Q: The target is a thermonuclease family protein from Akkermansia, and the binder is a nanobody. What are the two sequences, and where do the outcomes come from?

A: Both chains are numbered sequentially from their first residue.
Target: MAFAESIRGVVINVIDGDTVILLEKTPEQMRTHRIRLEGIDAPERGQDGYEGAKKYLEKLIWGETVTVRYTENDRYGRILGEIWHGKMFVNEEMVKEGWAWIYKNFWNLYT
Starting nanobody, the first incumbent: DVQLQASGGGSVQAGGSLRLSCVASQNISNIFFMGWYRQVPGSQRERVALINDDYTYYAGSVEGRFTISRDNAKNSIYLQMNNLKPEDSAVYYCRAFSFGDYWGQGTQVTVSS

Predicted complex (target, then binder):
Amino acid sequence: MAFAESIRGVVINVIDGDTVILLEKTPEQMRTHRIRLEGIDAPERGQDGYEGAKKYLEKLIWGETVTVRYTENDRYGRILGEIWHGKMFVNEEMVKEGWAWIYKNFWNLYT
Amino acid sequence: DVQLQASGGGSVQAGGSLRLSCVASQNISNIFFMGWYRQVPGSQRERVALINDDYTYYAGSVEGRFTISRDNAKNSIYLQMNNLKPEDSAVYYCRAFSFGDYWGQGTQVTVSS
Repeated sequence: MAFAESIRGVVINVIDGDTVILLEKTPEQMRTHRIRLEGIDAPERGQDGYEGAKKYLEKLIWGETVTVRYTENDRYGRILGEIWHGKMFVNEEMVKEGWAWIYKNFWNLYT
Repeated sequence: DVQLQASGGGSVQAGGSLRLSCVASQNISNIFFMGWYRQVPGSQRERVALINDDYTYYAGSVEGRFTISRDNAKNSIYLQMNNLKPEDSAVYYCRAFSFGDYWGQGTQVTVSS
């Protein structure tokens, strides 16, 4: 099992309710990362709640410095991770507030 | 090298209005967002309003009362603050976030009842 990795950066864009762009600054360079919030699913473009979920995630973290914890990229090259803003677990907040849900397709494979 | 100069603060009675301005000393390329933050002594700086080419964000406590705008030709952003309340009293800082992270020196806003 690979060790979890961590990056810290500023959220420069919120794509939708489960995807953001993070700017990481190191002494050597700046890199943008596409982050998919692990374990949750938000409404897609054209579904009810798409704009609401996007806007709620913007309310939580747009322009804020966050820590992203992750072990892998998804099949689309995005970092699949947990977003933490201080002590707030952002992935969980999206579910608690009704803007996202636990990733259903994973459970379908086991039931 | 790039400096942001914030201005327009002052004292005003509750219900009043102020307009803050923030000008960059030179053009800033590849801006991801600009905005206004505020801070009272002893607290962390909080977001007030952000703007990019496509979208704006407002803190819930100011939505409907404050309006952020941007004038690219003048390298400036503005914050129109209407119906001011005592809880809006703070030092207001402008920010431009690009490959550099630029902050203004702040301008004091004081709202008395």
The structures are computer models and the binding outcomes are computed from them; nothing here is measured.

Q: The first trial pairs F32Y in CDR1 with L50T in CDR2. Will the target be bound less tightly after these replacements?

A: Yes, far less tightly, by prediction, so the starting design stays the incumbent. There, the binder's Phe32 rests against target Ile12 and Leu23, and its Leu50 against target Trp62. With Tyr32 and Thr50, the model no longer places the interface reliably. One possible reason is that Thr50 is smaller and more polar than leucine, so it covers Trp62 less well. The two replacements are not separated.

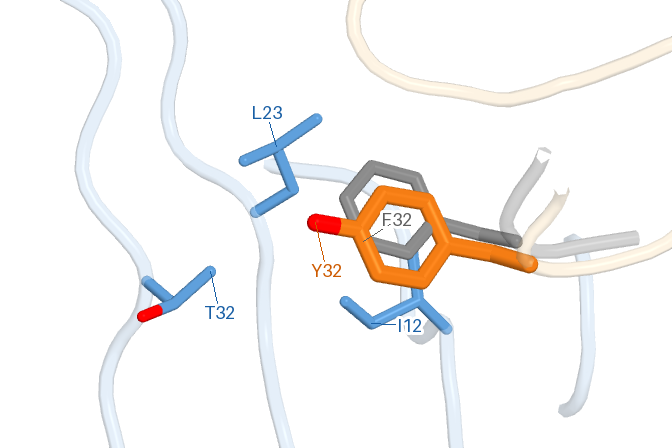
F32Y on the binder, with the old side chain in gray, the new one in orange and target residues Ile12, Leu23 and Thr32 in blue. Dashes in these pictures mark polar contacts in a single prediction; the text counts only contacts that most of the models share.

Q: Next come L50R, again in CDR2, and F99Y in CDR3. Summarise their binding consequence for the target.

A: Strongly reduced binding is predicted, and the incumbent stays. Before the change, the binder's Leu50 lies on target Trp62 and its Phe99 on target Met30. Afterwards neither contact can be read with confidence. Arg50 puts a charge where a greasy side chain met an aromatic one, which may be costly, though F99Y could share the blame.

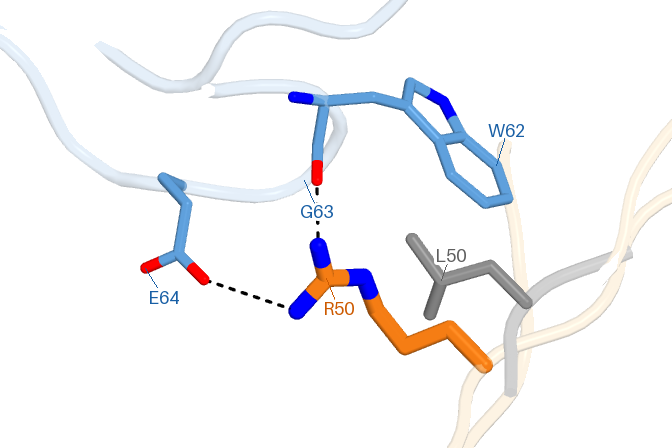
L50R on the binder, shown with target residues Trp62, Gly63 and Glu64.

Q: The third trial joins Y57R in CDR2 to G100S in CDR3. Classify the effect on interface affinity: enhancing, neutral or detrimental?

A: Detrimental, and heavily so, in the prediction; the incumbent is unchanged. The binder's Tyr57 touches target Lys59 and Trp62, while Gly100 has no steady contact with the target. The variant gives no dependable interface. Arg57 swaps a neutral ring for a positive charge beside Lys59, so repulsion is a plausible reason, but G100S changes at the same time.

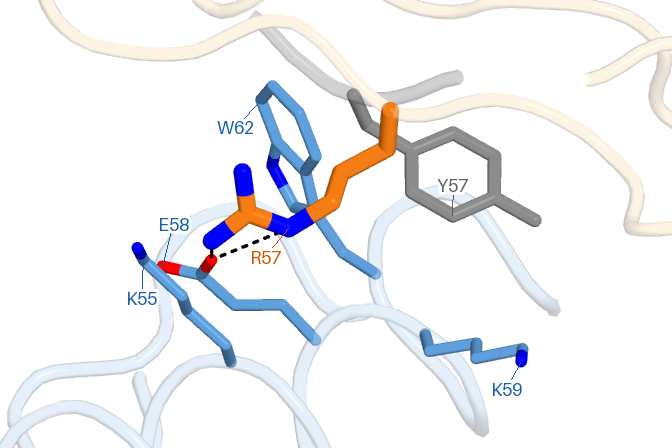
Y57R on the binder, shown with target residues Lys55, Glu58, Lys59 and Trp62.

Q: Now three replacements together: F33Y in CDR1, T56V in CDR2 and D101H in CDR3. Is the variant a stronger binder?

A: No, it is predicted to be a much weaker one, and the incumbent stays. The binder's Phe33 sits against target Val10, Ile12 and Gly63. Thr56 only grazes target Trp62, and Asp101 only grazes target Lys25. None of these contacts is modelled reliably in the variant. Tyr33 brings a polar hydroxyl to a largely greasy patch, which may hurt, but the trial cannot single it out.

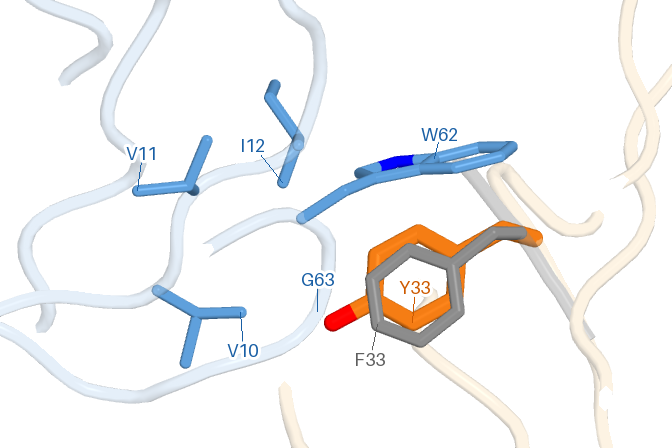
F33Y on the binder, laid onto the earlier design's pose, with target residues Val10, Val11, Ile12, Trp62 and Gly63.

Q: The fifth trial combines Y55S in CDR2 with F99I and G100M in CDR3. True or false: this makes the binder a weaker binder of the target?

A: False; it is predicted to become a much stronger binder, and all three replacements enter the new incumbent. Tyr55 touches only target Trp62. Ser55 keeps that contact and adds hydrogen bonds to target Lys54 and Glu58. Ile99 still rests on target Met30 and gains a backbone hydrogen bond to target Lys25, which Met100 merely brushes. Elsewhere, the binder's Phe33 now reaches Trp62, and the backbone of Thr56 bonds to target Lys55. A small polar side chain plausibly suits the charged neighbours of position 55, though the gain belongs to the trio.

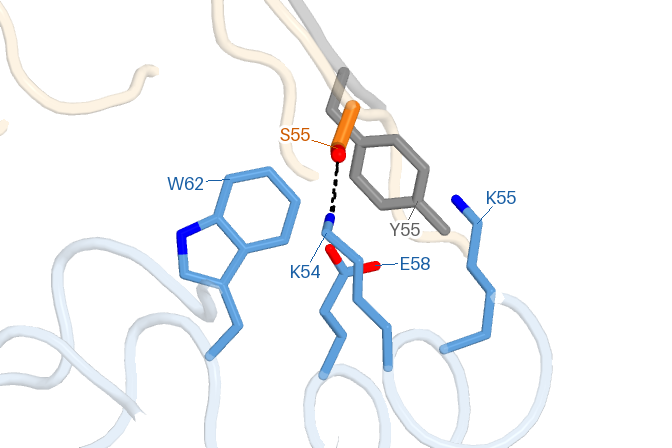
Y55S on the binder, shown with target residues Lys54, Lys55, Glu58 and Trp62.

Q: From that incumbent, CDR3 takes F97Y and I99N. Will the target be bound less tightly?

A: No, more tightly, according to the prediction, and both replacements are carried forward. Phe97 touches target Val10, Ile12 and Leu23; Tyr97 keeps all three and adds target Lys25. Asn99 retains both the contact with target Met30 and the backbone hydrogen bond to Lys25. The backbone of the neighbouring Ser98 now bonds to Lys25 too. More polar side chains may sit more comfortably near this lysine, but the two contributions are not separated.

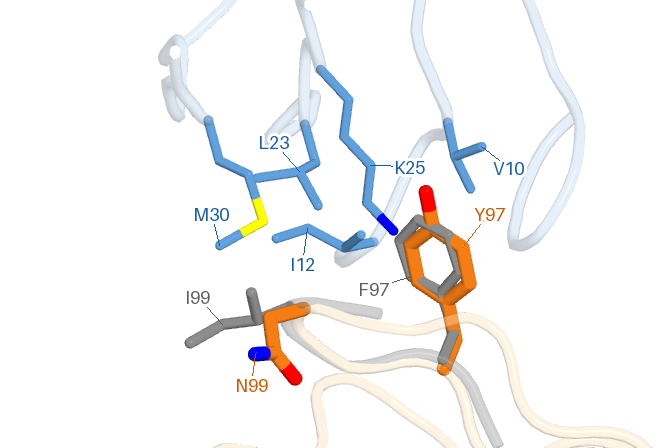
F97Y and I99N on the binder, shown with target residues Val10, Ile12, Leu23, Lys25 and Met30.

Q: The seventh trial sets L50W in CDR2 beside N99I in CDR3. Summarise the binding consequence.

A: Greatly reduced binding is expected, so the incumbent holds. Leu50 rests on target Trp62, and Asn99 contacts target Met30 and Lys25; neither arrangement survives as a reliable prediction. Ile99 was part of an earlier incumbent with a well-defined interface, so suspicion leans towards Trp50, perhaps too bulky for its place. That remains an inference, because Tyr97 was then still Phe97.

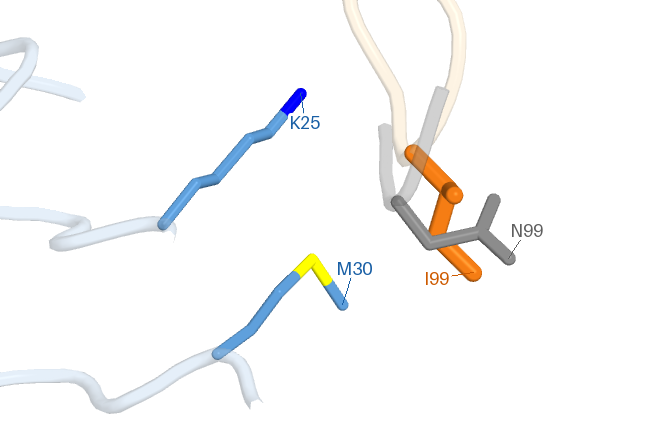
N99I on the binder, shown with target residues Lys25 and Met30.

Q: Next are Y57T in CDR2 and Y97K in CDR3. Classify their effect on interface affinity: enhancing, neutral or detrimental?

A: Enhancing, by prediction, and both replacements join the incumbent. Thr57 keeps the contact with target Trp62 and exchanges target Lys59 for target Glu58. Lys97 keeps only target Val10, giving up Ile12, Leu23 and Lys25. Phe32 also loses Leu23, Asn52 loses a hydrogen bond to target Asn13, and Ser98 loses its backbone bond to Lys25. The contact list mostly shrinks, so it does not explain the improvement.

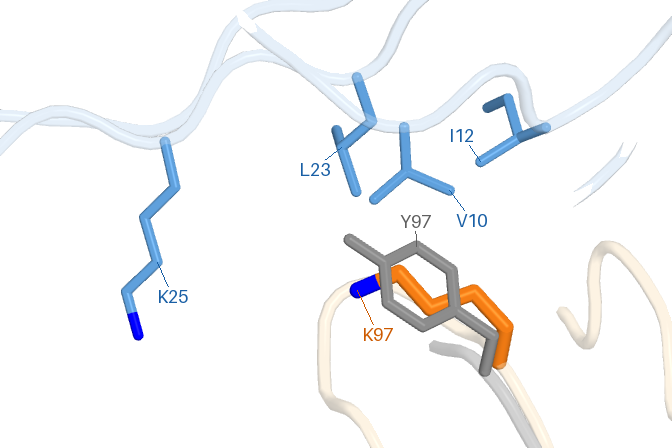
Y97K on the binder, shown with target residues Val10, Ile12, Leu23 and Lys25.

Q: Two tryptophans come next: N52W in CDR2 and K97W in CDR3. Is this variant a stronger binder?

A: No, it is predicted to be far weaker, and the incumbent stays. Asn52 rests against target Trp62 and Lys97 against target Val10, but the model cannot place their successors dependably. Phenylalanine and tyrosine have both been accommodated at 97, so an aromatic ring alone is not an obvious problem there. The sheer size of tryptophan, at either position, is a more likely one.

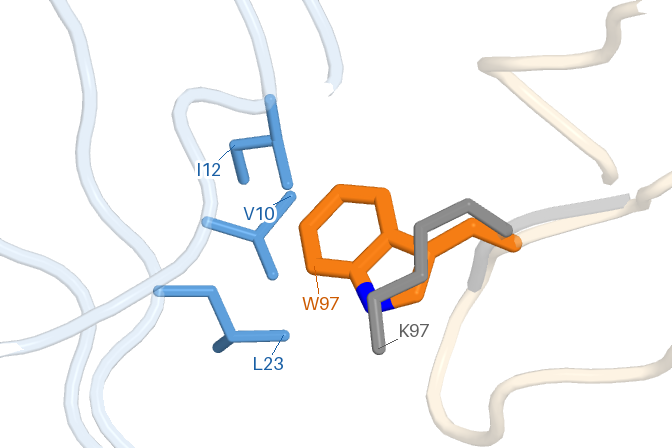
K97W on the binder, laid onto the earlier design's pose, with target residues Val10, Ile12 and Leu23.

Q: The tenth trial has N30D in CDR1 and T57Y in CDR2, the latter restoring the starting residue. True or false: this makes a weaker binder?

A: False; the predicted binding barely shifts, and the incumbent is kept. Residue 30 has no steady target contact as either Asn or Asp. Tyr57 exchanges target Glu58 for target Lys59 while still touching Trp62. Asn52 regains its hydrogen bond to target Asn13, but the binder's Glu63, in the framework, loses a salt bridge with Lys59. These gains and losses may roughly cancel. If N30D is neutral, position 57 tolerates either Thr or Tyr, and Lys97 becomes the likelier source of the eighth trial's gain.

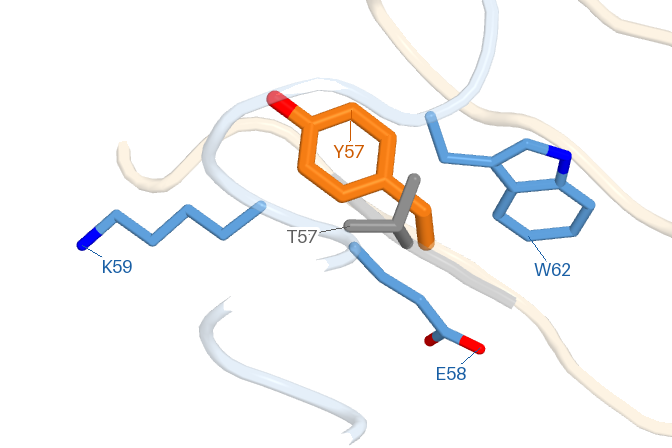
T57Y on the binder, shown with target residues Glu58, Lys59 and Trp62.

Q: Now T57Y returns alongside S55Y, both in CDR2. Will the target be bound less tightly?

A: Yes, much less tightly, in the prediction, and the incumbent remains. Tyr55 still touches target Lys54 and Trp62 but loses Ser55's hydrogen bonds to Lys54 and Glu58. Tyr57 again moves from Glu58 to Lys59, and the binder's Glu63 again loses its salt bridge with Lys59. Since T57Y with N30D changed little, Tyr55 is the stronger suspect, and the missing hydrogen bonds offer a plausible reason.

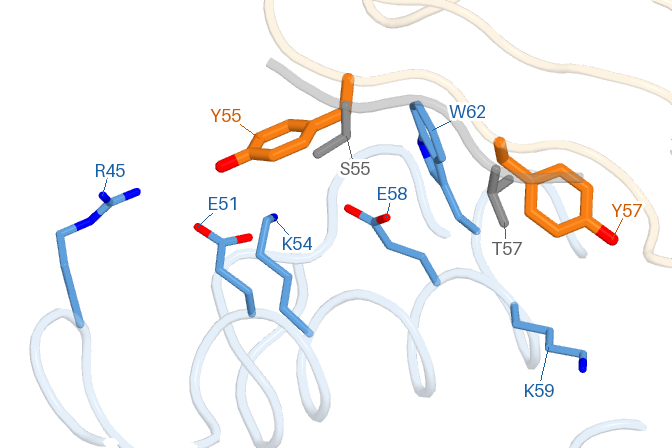
S55Y and T57Y on the binder, shown with target residues Arg45, Glu51, Lys54, Glu58, Lys59 and Trp62.

Q: The twelfth trial combines F32I in CDR1 with I51M and T57N in CDR2. Summarise the binding consequence.

A: Reduced binding is predicted, plainly but not drastically, and the incumbent stays. Ile32 still touches target Ile12, as Phe32 does, and Met51 grazes target Trp62 just as Ile51 does. Asn57 keeps Glu58 and Trp62 and even adds hydrogen bonds to the Glu58 side chain and the backbone of target Lys55. The contacts therefore do not explain the loss, and extra hydrogen bonds are no guarantee of a better prediction.

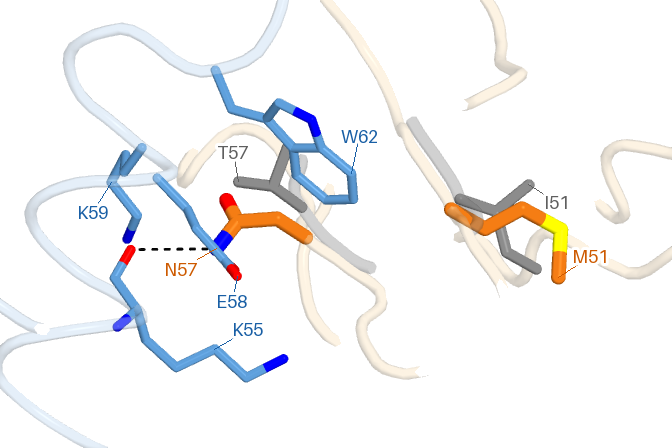
T57N and I51M on the binder, shown with target residues Lys55, Glu58, Lys59 and Trp62.

Q: Next, N52T in CDR2 and S98D in CDR3. Classify the effect: enhancing, neutral or detrimental?

A: Strongly detrimental, as predicted, with no change of incumbent. Asn52 rests against target Trp62, whereas Ser98 only skims target Leu23. Neither new residue receives a trustworthy placement. Thr52 is smaller than asparagine and may fill the space by Trp62 less well, but the added charge of Asp98 is an equally open explanation.

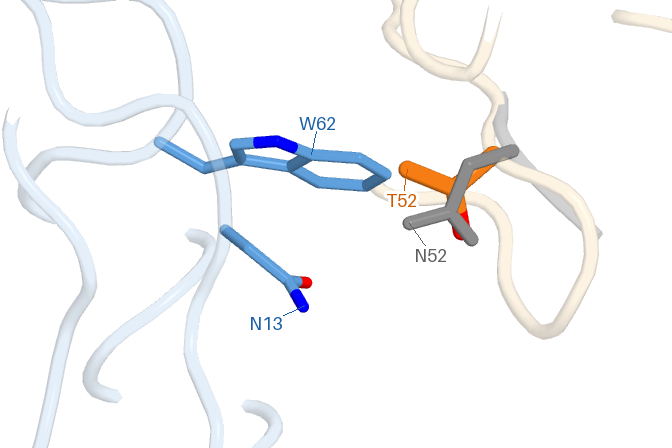
N52T on the binder, laid onto the earlier design's pose, with target residues Asn13 and Trp62.

Q: F33Y in CDR1 comes back, this time with S55D in CDR2. Is the variant a stronger binder?

A: No, a much weaker one is predicted, and the incumbent stands. Phe33 now touches target Val10, Ile12, Trp62 and Gly63, and Ser55 holds its bonds to Lys54 and Glu58; the variant shows neither set reliably. Asp55 would bring a negative charge towards Glu58, a possible source of repulsion. F33Y has now been in two failing combinations, which deepens suspicion without isolating it.

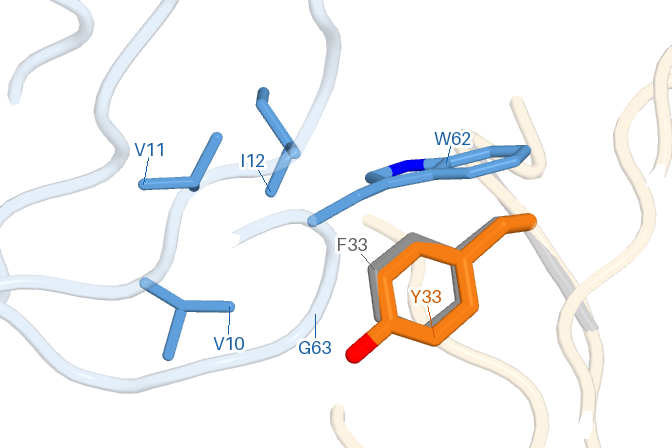
F33Y on the binder, laid onto the earlier design's pose, with target residues Val10, Val11, Ile12, Trp62 and Gly63.

Q: The fifteenth trial puts L50V and T57E together in CDR2. True or false: this makes a weaker binder?

A: True; it is predicted to become far weaker, and the incumbent is retained. Leu50 covers part of target Trp62, and Thr57 touches both Trp62 and Glu58. The model loses a dependable view of both. Glu57 would set like charges together beside Glu58, which may be unfavourable, while Val50 is smaller than leucine. Either could matter.

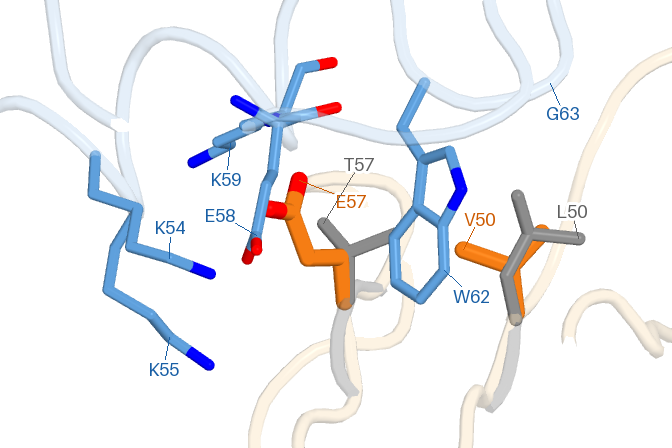
T57E and L50V on the binder, laid onto the earlier design's pose, with target residues Lys54, Lys55, Glu58, Lys59, Trp62 and Gly63.

Q: Now F33L in CDR1 and I51D in CDR2. Will the target be bound less tightly?

A: Yes, far less tightly, by prediction, leaving the incumbent in place. Phe33's contacts with target Val10, Ile12, Trp62 and Gly63 are no longer modelled with confidence, nor is residue 51's light touch on Trp62. Leu33 stays greasy but lacks the aromatic ring, which may matter; Asp51 adds a charge that could be just as harmful.

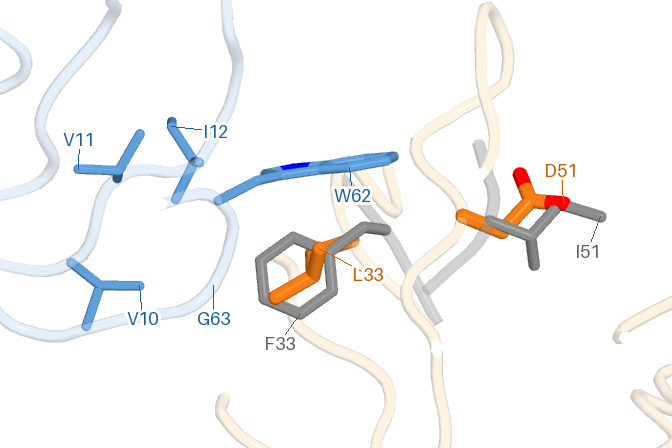
F33L and I51D on the binder, laid onto the earlier design's pose, with target residues Val10, Val11, Ile12, Trp62 and Gly63.

Q: The seventeenth trial pairs L50Y with N52L, both in CDR2. Summarise the binding consequence.

A: Severely reduced binding is predicted, and the incumbent is kept. Leu50 and Asn52 both rest against target Trp62, and neither replacement is placed reliably there. Tyr50 is bulkier than leucine, and Leu52 gives up asparagine's polarity, so either may disturb this shared surface.

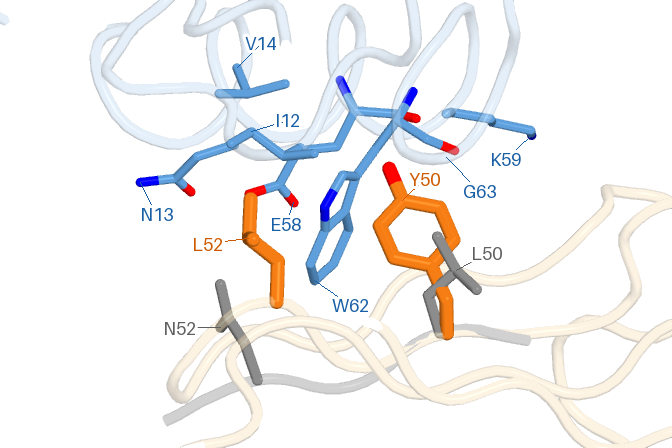
N52L and L50Y on the binder, laid onto the earlier design's pose, with target residues Ile12, Asn13, Val14, Glu58, Lys59, Trp62 and Gly63.

Q: Which design ends as the overall best?

A: The incumbent formed in the eighth trial, predicted to bind far better than the start. It carries Y55S, Y57T, F97K, F99N and G100M.
Final nanobody: DVQLQASGGGSVQAGGSLRLSCVASQNISNIFFMGWYRQVPGSQRERVALINDDSTTYAGSVEGRFTISRDNAKNSIYLQMNNLKPEDSAVYYCRAKSNMDYWGQGTQVTVSS

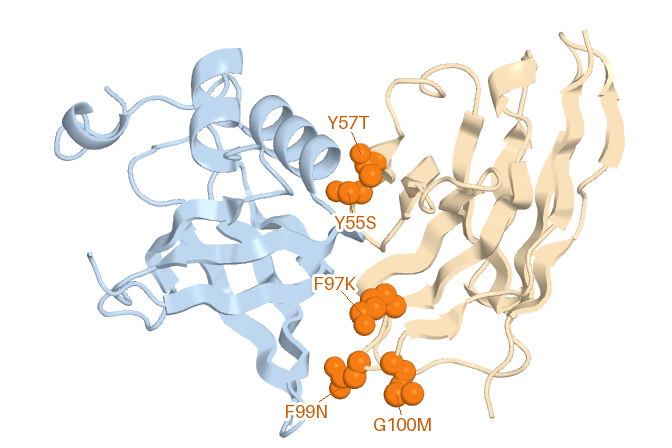
The whole final complex, with the target in pale blue, the binder in pale orange and the side chains that differ from the start as orange spheres.

Q: What does this target want from a binder?

A: The predictions favor a snug, mostly uncharged surface around target Trp62. Leu50 is the clearest case: Thr, Val, Arg, Trp and Tyr all appear in failing combinations, so a leucine-sized greasy side chain looks best, though every one had a partner. Asn52 likewise looks worth keeping, since Trp, Thr and Leu all fail in company. Phe33 covers Val10, Ile12, Trp62 and Gly63, and neither Tyr nor Leu has replaced it successfully.

At 55, they favor a small, polar serine that bonds to Lys54 and Glu58; Tyr and Asp both appear in failures. At 57, Thr and Tyr seem nearly interchangeable, while the charged Arg and Glu accompany large losses and Asn a milder one.

In CDR3, Lys97 beside Val10 and Asn99 beside Met30 belong to the best design, and Trp97 is better avoided. Phe and Tyr at 97, and Phe and Ile at 99, also give well-defined interfaces, so this region looks more forgiving.

The framework was never varied, but its modelled contacts argue for leaving it alone. Arg47 forms a salt bridge with target Glu64 and bonds to the backbone of Glu58, Lys59 and Trp62. Tyr37, along with Arg95 in CDR3, bonds to the backbone of Gly63. Whether any of these designs binds in reality remains unknown.